# Reviewing minibinder mutations against a DUF5076 domain-containing protein

The target is a DUF5076 domain-containing protein from Pseudomonadota.

Target sequence: MKELSIPVPAARDPKSMEMLRVWVAEQGLHCSVRVGVYEDSGRVSEEKAWGIMLADIARHVSVALESRSGLDPAKTVESINRCLQEELHRPSSAVKGGFK

Starting binder: NPSTTAEGIDREHEELVRFLASLESVQEIIEAGRELAAESDDPEAVRDLNEFIAWLEEAKAAGTDLSTVIIRGLMLMSALVRDAFLRLARRRQ

In silico complex, binder last:
Amino acid sequence: MKELSIPVPAARDPKSMEMLRVWVAEQGLHCSVRVGVYEDSGRVSEEKAWGIMLADIARHVSVALESRSGLDPAKTVESINRCLQEELHRPSSAVKGGFK
Amino acid sequence: NPSTTAEGIDREHEELVRFLASLESVQEIIEAGRELAAESDDPEAVRDLNEFIAWLEEAKAAGTDLSTVIIRGLMLMSALVRDAFLRLARRRQ
């Protein structure tokens, strides 16, 4: 099966919500996203909520990499964040290049 | 090419977000949680509420801003805590 398993807490909680699916398929990265969960009406913004969620994803990846490869989670999160900032501001040459 | 498929929200979750966003401070959320714990006769709900309150008190002591507390709090709420706060939201409408 190509699909990752549903985390046990998500399967167990009748009120759980799937926020994001990310697939590498057909020579691209494809996403399904749930939006509007954090209504942008005053003190709460969708953008801030997604920023916090993306930070949590980076932390989950860092824990997984520690378990698999013994990497320091704090350094891994820092490296992921640096790469994220670079990609948002400038596409890498691998993304642009003809050596793909 | 990258693609995006967007899905709508749960009405109960939207209602809860609006309620929490209407509060003025982390302290108001703490007080609401204490009220709910004091009135509940379900020991599991009381336990979950007290755990949530403890987290809120830590966030307040750390100076975490209200919007972050609301966003994080919604992720940390158990189903029992969510239901309790939702009932409070409906009661105050």
């Amino acid at each position: 099966m190509k699909e990752l398993s549903i985390p046990v807490p998500a399967a167990r909680d009748p009120k759980s919500m799937e926020m994001l699916r990310v697939w590498v398929a057909e020579q691209g990265l494809h996403c399904s996203v749930r939006v509007g969960v954090y209504e942008d009406s005053g003190r709460v913004s969708e953008e801030k909520a997604w920023g916090i969620m993306l930070a949590d994803i980076a932390r989950h990846v860092s824990v997984a990499l520690e378990s698999r490869s013994g990497l320091d989670p704090a350094k891994t999160v820092e490296s992921i964040n640096r790469c994220l900032q670079e990609e948002l501001h400038r596409p890498s040459s691998a993304v642009k290049g003809g050596f793909k | 090419n990258p693609s995006t498929t967007a899905e709508g929200i749960d009405r109960e979750h939207e209602e809860l977000v609006r309620f929490l966003a209407s509060l003025e401070s982390v302290q108001e959320i703490i007080e609401a949680g204490r009220e709910l714990a004091a009135e509940s006769d379900d020991p599991e709900a009381v336990r979950d509420l007290n755990e949530f309150i403890a987290w809120l008190e830590e966030a307040k002591a750390a100076g975490t801003d209200l919007s972050t507390v609301i966003i994080r709090g919604l992720m940390l709420m158990s189903a029992l805590v969510r239901d309790a706060f939702l009932r409070l939201a409906r009661r105050r409408q």

All structures and outcomes here are computed rather than measured, with each effect judged by comparing predicted interfaces.

## Round 1: E14K and S67E

Together, E14K and S67E are predicted to be very helpful. The starting binder has no reliable placement on the target, whereas this variant settles into one. Lys14, in binder helix 1, rests against target Val37. Glu67, in binder helix 4, lies against target Val44 and Lys48 and hydrogen bonds to Ser45, including its backbone. Glutamate plausibly reaches partners that serine cannot, though the credit belongs to the pair. This variant becomes the incumbent.

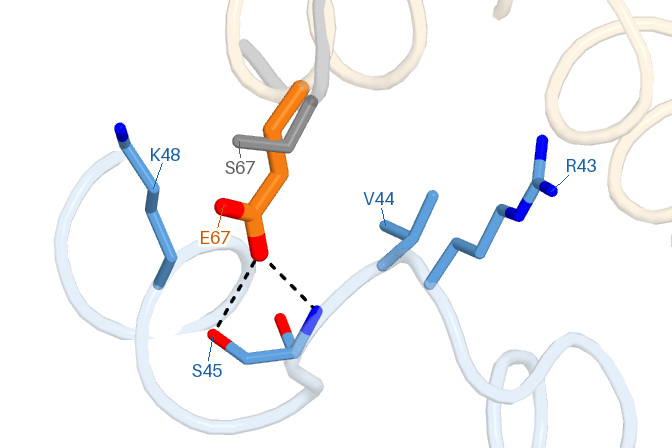
S67E beside target Arg43, Val44, Ser45 and Lys48, with the old side chain gray, the new one orange and target residues blue. Dashes in these pictures mark polar contacts in a single prediction; the text goes by what most predictions agree on, which may be fewer bonds.

## Round 2: I70L and I71M

The combination of I70L and I71M is predicted to be very harmful. In the incumbent's helix 4, Ile70 touches target Val44, while Ile71 nestles among target Val44, Lys48, Ala49 and Ile52. Both replacements remain hydrophobic, yet the binder no longer docks convincingly. The patch may need isoleucine's branched shape at one or both positions.

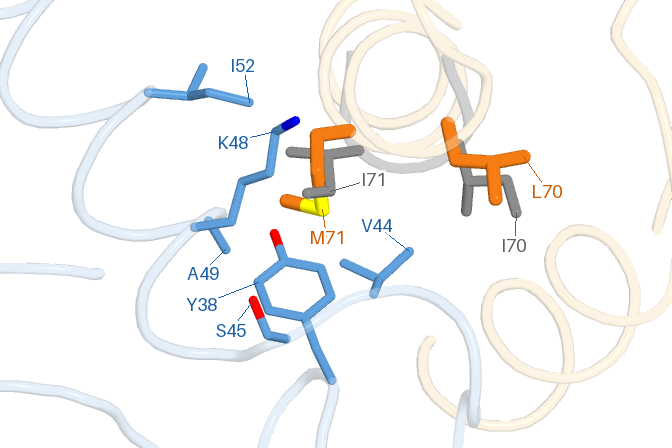
I70L and I71M with target Tyr38, Val44, Lys48, Ala49 and Ile52.

## Round 3: H13M and D65W

H13M with D65W is predicted to do substantial harm. His13 in binder helix 1 contacts target Met17, Val37 and Tyr38, of which methionine keeps only Met17. In a binder loop, Asp65 forms a salt bridge with target Lys48, which the uncharged tryptophan merely grazes. The binder also shifts, bringing its Ala21 against target Ser41. Either loss could matter.

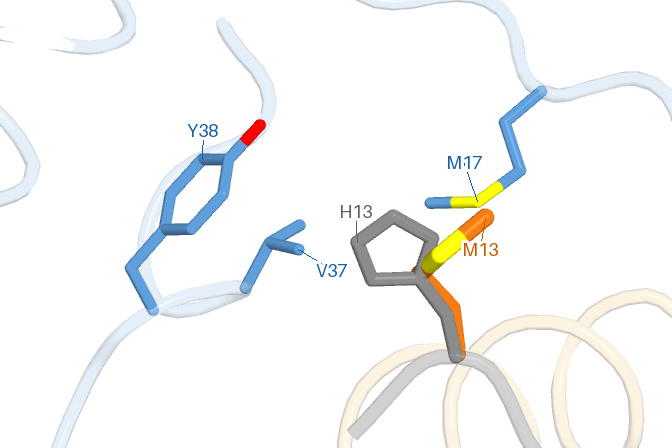
H13M near target Met17, Val37 and Tyr38.

## Round 4: T4V and E67K

The prediction for T4V plus E67K is strongly harmful, with no dependable docking. Binder Thr4, in a loop, only brushes target Pro14 and Lys15, so position 67 is the likelier cause. Lysine there cannot accept hydrogen bonds from target Ser45, and it would bring a positive charge close to target Lys48.

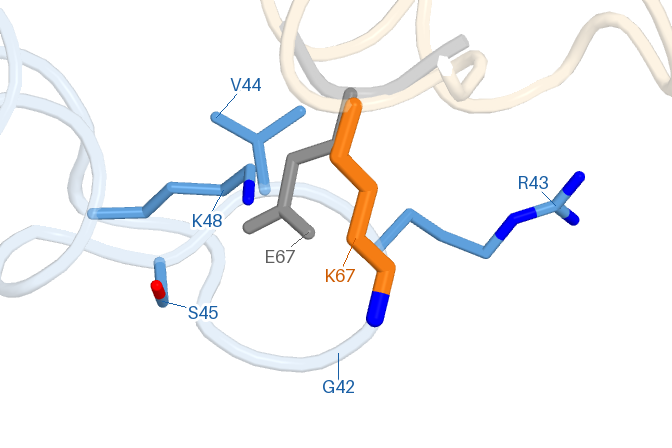
E67K alongside target Arg43, Val44, Ser45 and Lys48.

## Round 5: S22W and R72L

S22W and R72L are jointly predicted to be very harmful. Position 22 in binder helix 1 hardly reaches target Arg43 as either residue. In helix 4, binder Arg72 leans on target Ile52 and pairs with Asp56, despite the target's similarly charged Arg59 nearby. Leucine preserves only the Ile52 contact. The lost salt bridge may explain the decline, even though another appears between binder Arg18 and target Asp40.

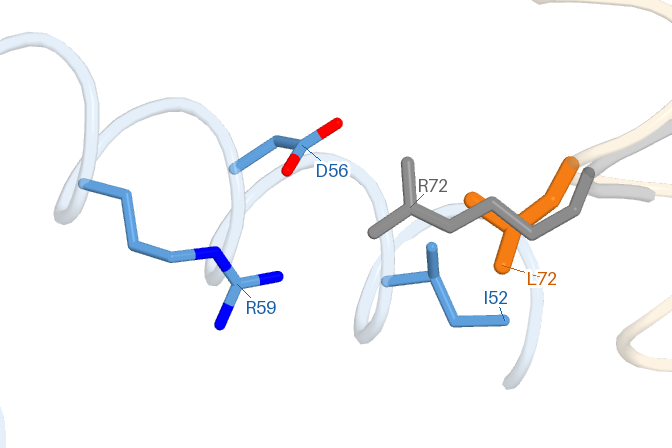
R72L opposite target Ile52, Asp56 and Arg59.

## Round 6: H13D and E67S

Considerable harm is predicted for H13D with E67S. Binder Asp13 gives up histidine's packing and just skims target Met17. Binder Ser67 still touches target Val44 and hydrogen bonds to Lys48, but loses the bonds to Ser45. The binder moves, its Ile9 leaving target Lys15 and its Ser3 bonding to target His30 and Cys31. These new contacts apparently cannot offset the disruption on both helices.

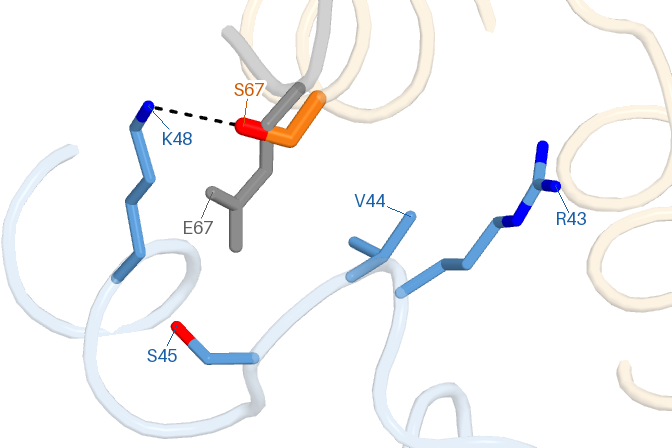
E67S with target Arg43, Val44, Ser45 and Lys48.

## Round 7: D65W and I71L

Pairing D65W with I71L is predicted to be severely harmful, and the binder's placement becomes uncertain. Tryptophan removes the charge that paired with target Lys48, while leucine reshapes the side chain sitting between target Val44 and Ile52. Both binder positions have now changed in two unfavorable pairs, without either being isolated.

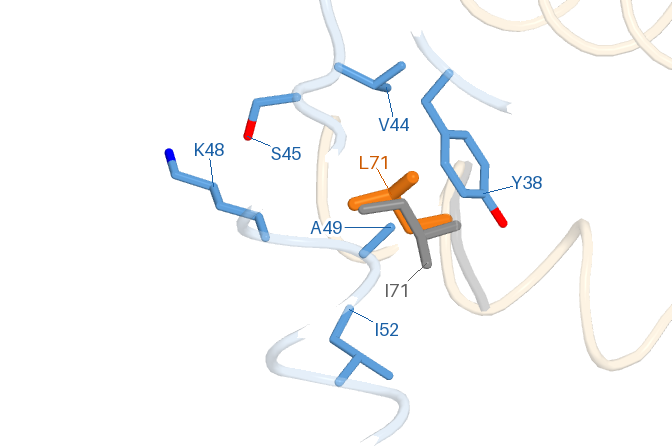
I71L among target Tyr38, Val44, Lys48, Ala49 and Ile52.

## Round 8: E12G and R72A

E12G and R72A are predicted to be highly harmful, leaving no trustworthy complex. Each removes a salt bridge: binder Glu12 pairs with target Lys15, and binder Arg72 with target Asp56. Glycine may also loosen helix 1, since its flexible backbone disfavors helices.

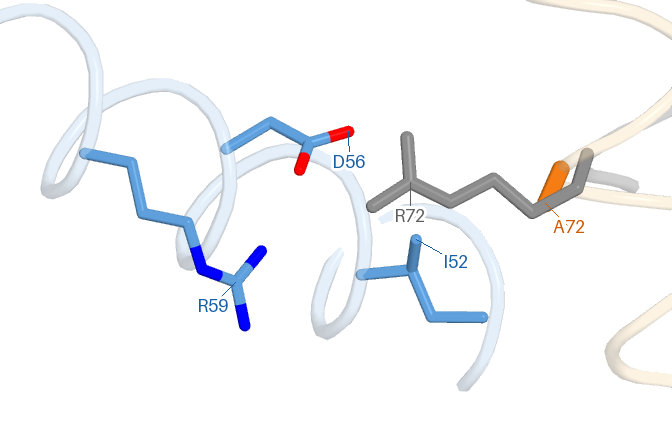
R72A facing target Ile52, Asp56 and Arg59.

## Round 9: K14E and A21E

For K14E with A21E, the predicted effect is very harmful, and reliable docking is lost. Binder Lys14, which touches target Val37, reverts to the starting glutamate. Binder Ala21 bonds to target Arg43 through its backbone, which glutamate could in principle also do. Added negative charge near target Glu39 and Asp40 is one possible cause.

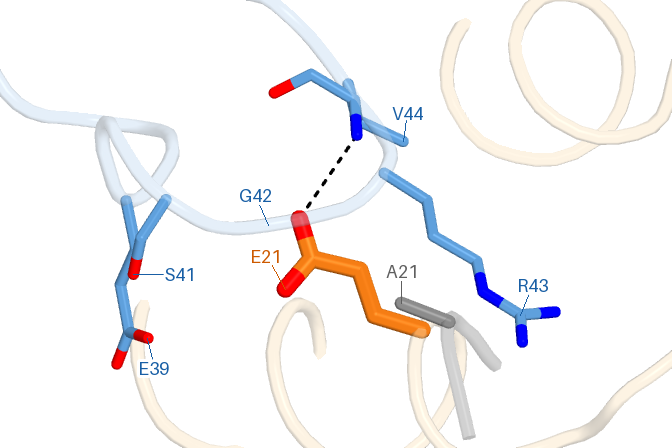
A21E near target Glu39, Ser41, Gly42, Arg43 and Val44.

## Round 10: S22Q and R72M

S22Q alongside R72M is predicted to cause major harm, with no convincing placement. Binder Ser22 has little contact with target Arg43 to lose. Methionine at binder position 72 offers much of arginine's length but no charge for target Asp56. As with leucine and alanine, this suggests that the salt bridge matters, although each case includes a second mutation.

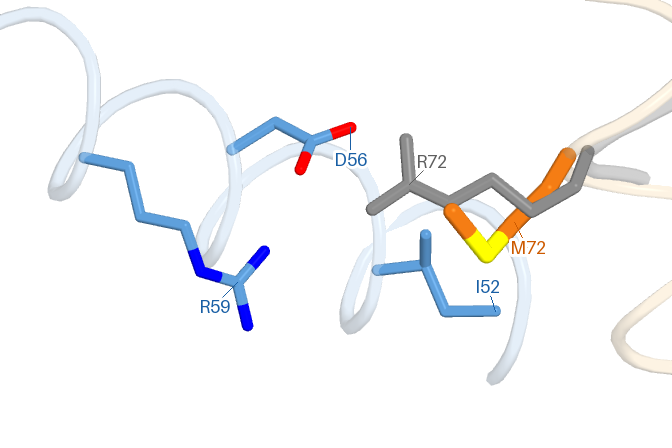
R72M beside target Ile52, Asp56 and Arg59.

## Round 11: I9Y and E67D

Introducing I9Y and E67D is predicted to be very harmful. Ile9 in binder helix 1 contacts target Lys15 and Met17, while tyrosine retains only Lys15. Binder His13 also loses target Tyr38, although binder Ala21 gains target Ser41. The shorter Asp67 exchanges glutamate's contacts for a salt bridge with target Arg43. This pair alone cannot show which mutation is costly.

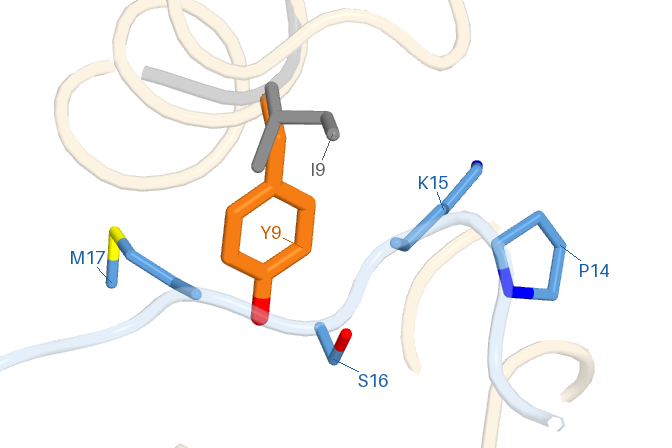
I9Y next to target Pro14, Lys15, Ser16 and Met17.

## Round 12: E67D

On its own, E67D is predicted to be harmless, roughly matching the incumbent, which keeps Glu67. Binder Asp67 again pairs with target Arg43, while binder Arg18 and Ala21 pick up target Asp40 and Ser41, respectively. Either acid therefore seems workable, through different partners. The comparison also points to I9Y as the main liability in round 11, perhaps because its ring fits poorly near target Met17.

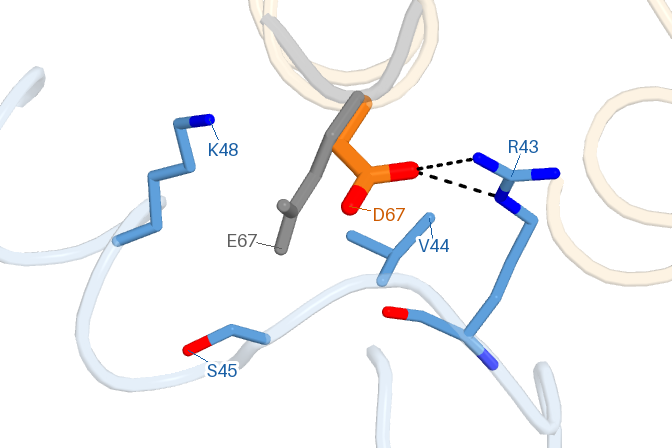
E67D with target Arg43, Val44, Ser45 and Lys48.

## Round 13: R82F

R82F is predicted to be helpful and joins the incumbent. Arg82 in binder helix 5 forms a salt bridge with target Asp13, whereas phenylalanine lies against target Lys15. The ring may suit lysine's hydrocarbon stem better than a like charge does, and exposed salt bridges often contribute little. Helix 1 adjusts too: binder Asp10 pairs with target Arg34, and binder His13 leaves target Val37 and Tyr38 to touch Lys15 and bond to its backbone. Some of the benefit may thus be indirect.

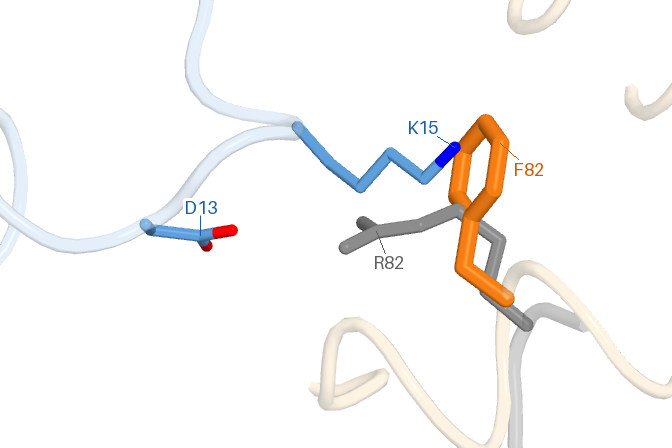
R82F near target Asp13 and Lys15.

## Round 14: D10F and K14V

The predicted effect of D10F with K14V is helpful, and both are carried forward. Binder Phe10 trades the salt bridge with target Arg34 for packing across Met17, Arg34, Gly36 and Val37. One helical turn along, binder Val14 keeps the contact with target Val37 but drops the salt bridge that Lys14 makes with target Glu39 in the incumbent. Binder Ala21 also leaves target Ser41. Covering this largely nonpolar patch appears to outweigh the lost charge pairs, though neither mutation is tested alone.

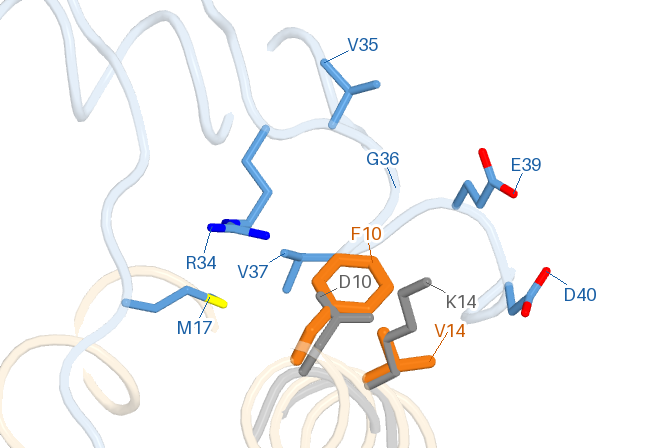
D10F and K14V against target Met17, Arg34, Gly36, Val37 and Glu39.

## Round 15: V17K and E67Y

V17K plus E67Y is predicted to be strongly harmful. In helix 1, binder Lys17 preserves valine's contact with target Tyr38 and adds a hydrogen bond to the Glu39 backbone, while binder Arg18 switches from target Asp40 to Glu39. Binder Tyr67, however, finds no lasting partner. Losing glutamate's network, which now includes a salt bridge with target Lys48, is the more evident explanation.

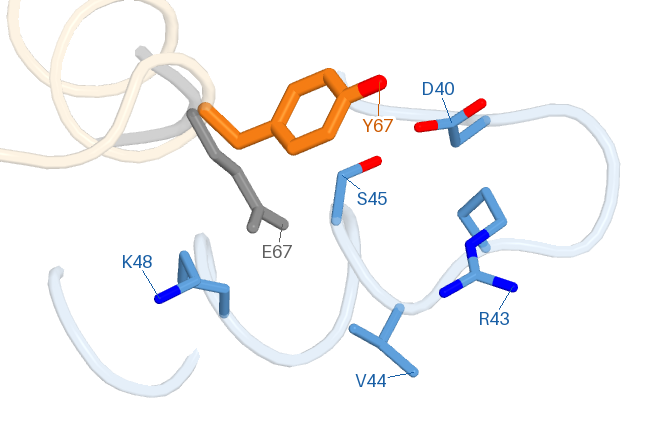
E67Y near target Asp40, Arg43, Val44, Ser45 and Lys48.

## Round 16: M75L and F82Q

M75L and F82Q are predicted to be harmful, though less so than the earlier setbacks. Met75 in binder helix 4 reaches target Met53, while the shorter leucine only grazes Asp56. Binder Gln82 still lies against target Lys15, joined by binder Ala79, but offers less nonpolar surface than phenylalanine. Poorer hydrophobic packing at either site could be responsible.

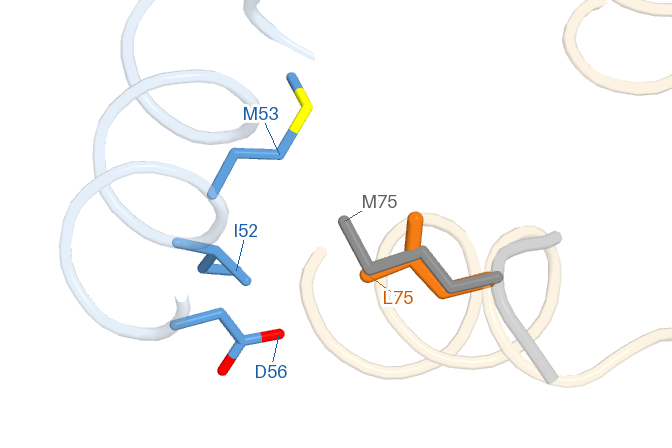
M75L opposite target Ile52, Met53 and Asp56.

## Round 17: I71Q

The single mutation I71Q is predicted to be very harmful. Binder Gln71 keeps target Ala49 and Ile52 and gains Tyr38, but loses Val44 and Lys48. A polar amide is probably costly to bury here without a hydrogen-bond partner. This result isolates position 71 as important, and the earlier methionine and leucine pairs hint that shape matters along with hydrophobicity.

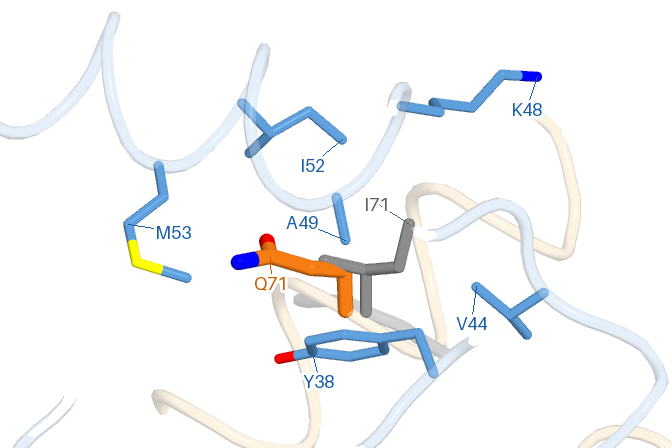
I71Q among target Tyr38, Val44, Lys48, Ala49 and Ile52.

## Round 18: E67Y and F82Q

Substantial harm is predicted when E67Y accompanies F82Q. This time binder Tyr67 rests against target Arg43, Val44 and Lys48, but the Ser45 hydrogen bonds and Lys48 salt bridge are gone. Binder Gln82 stays on target Lys15. Among other rearrangements, binder Arg18 loses target Asp40, and binder Ala79 moves from target Pro14 to Lys15. Packing alone seems a poor substitute for an acid at position 67, although F82Q may share the blame.

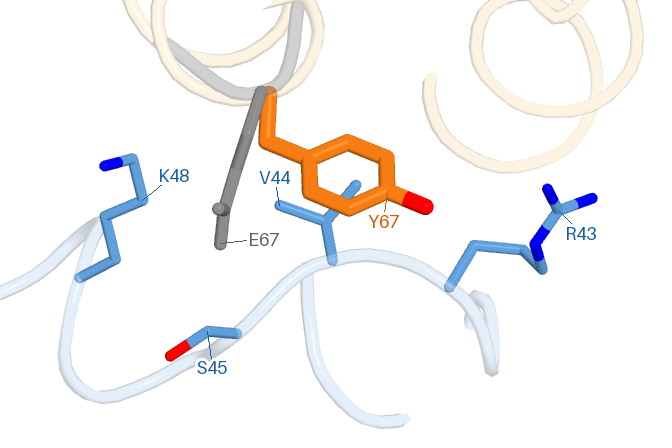
E67Y beside target Arg43, Val44, Ser45 and Lys48.

## Round 19: F10E and E67S

F10E combined with E67S is predicted to be very harmful. Binder Glu10 touches target Met17 and forms a salt bridge with Arg34, but no longer covers Gly36 and Val37. Binder Ser67 contacts target Val44 and hydrogen bonds to Lys48, without holding Ser45. Each mutation undoes a feature of an earlier improvement, so both may contribute.

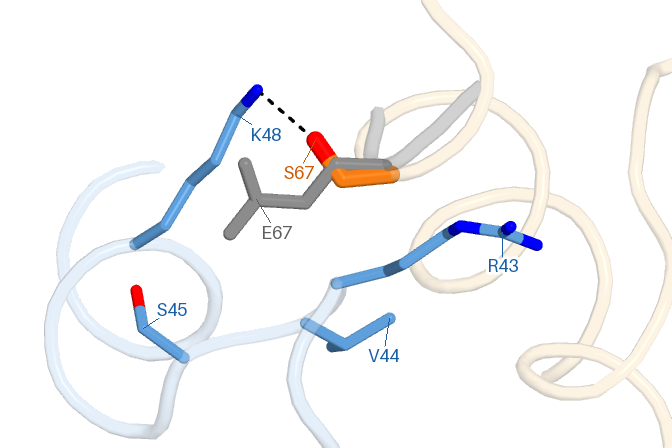
E67S alongside target Arg43, Val44, Ser45 and Lys48.

## The final design: D10F, E14V, S67E and R82F

The incumbent from round 14 is the best design overall. It ranks far above the start, and its interface is predicted with confidence.

Final binder: NPSTTAEGIFREHVELVRFLASLESVQEIIEAGRELAAESDDPEAVRDLNEFIAWLEEAKAAGTDLETVIIRGLMLMSALVFDAFLRLARRRQ

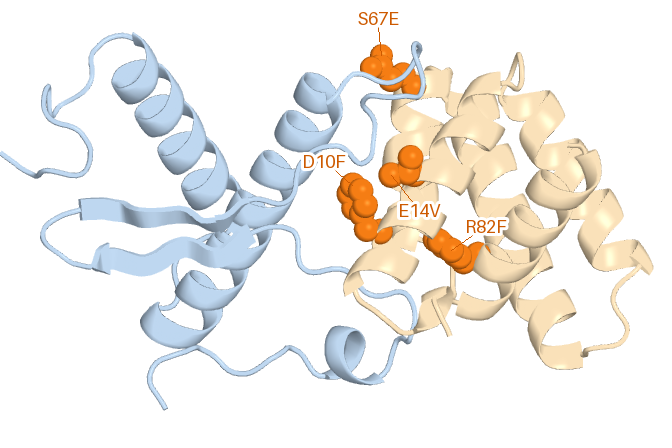
The whole final complex, with the target pale blue, the binder pale orange and side chains that differ from the start as orange spheres.

## What this target wants from a binder

On binder helix 4, the predictions favor a hydrophobic center flanked by charges. Ile71 has the most direct support, fitting among target Val44, Lys48, Ala49 and Ile52, with binder Ile70 and Met75 extending the patch. Position 67 does best with an acid, either glutamate for target Ser45 and Lys48 or aspartate for target Arg43. Paired mutations also support keeping binder Arg72 opposite target Asp56, and binder Asp65, in the preceding loop, beside target Lys48.

On helix 1, the predictions favor Phe10 and Val14 together over the target surface around Met17 and Val37, with binder Ile9, Glu12 and His13 retained. On helix 5, phenylalanine at position 82, against target Lys15, is preferred to arginine.

The clearest things to avoid in the binder are glutamine at position 71 and tyrosine at position 9. Removing the charge at 65, 67 or 72 fares poorly in every pair tried, as do seemingly conservative swaps of the helix 4 isoleucines. An extra salt bridge does not by itself signal a better design, since several appear in variants predicted to be much worse.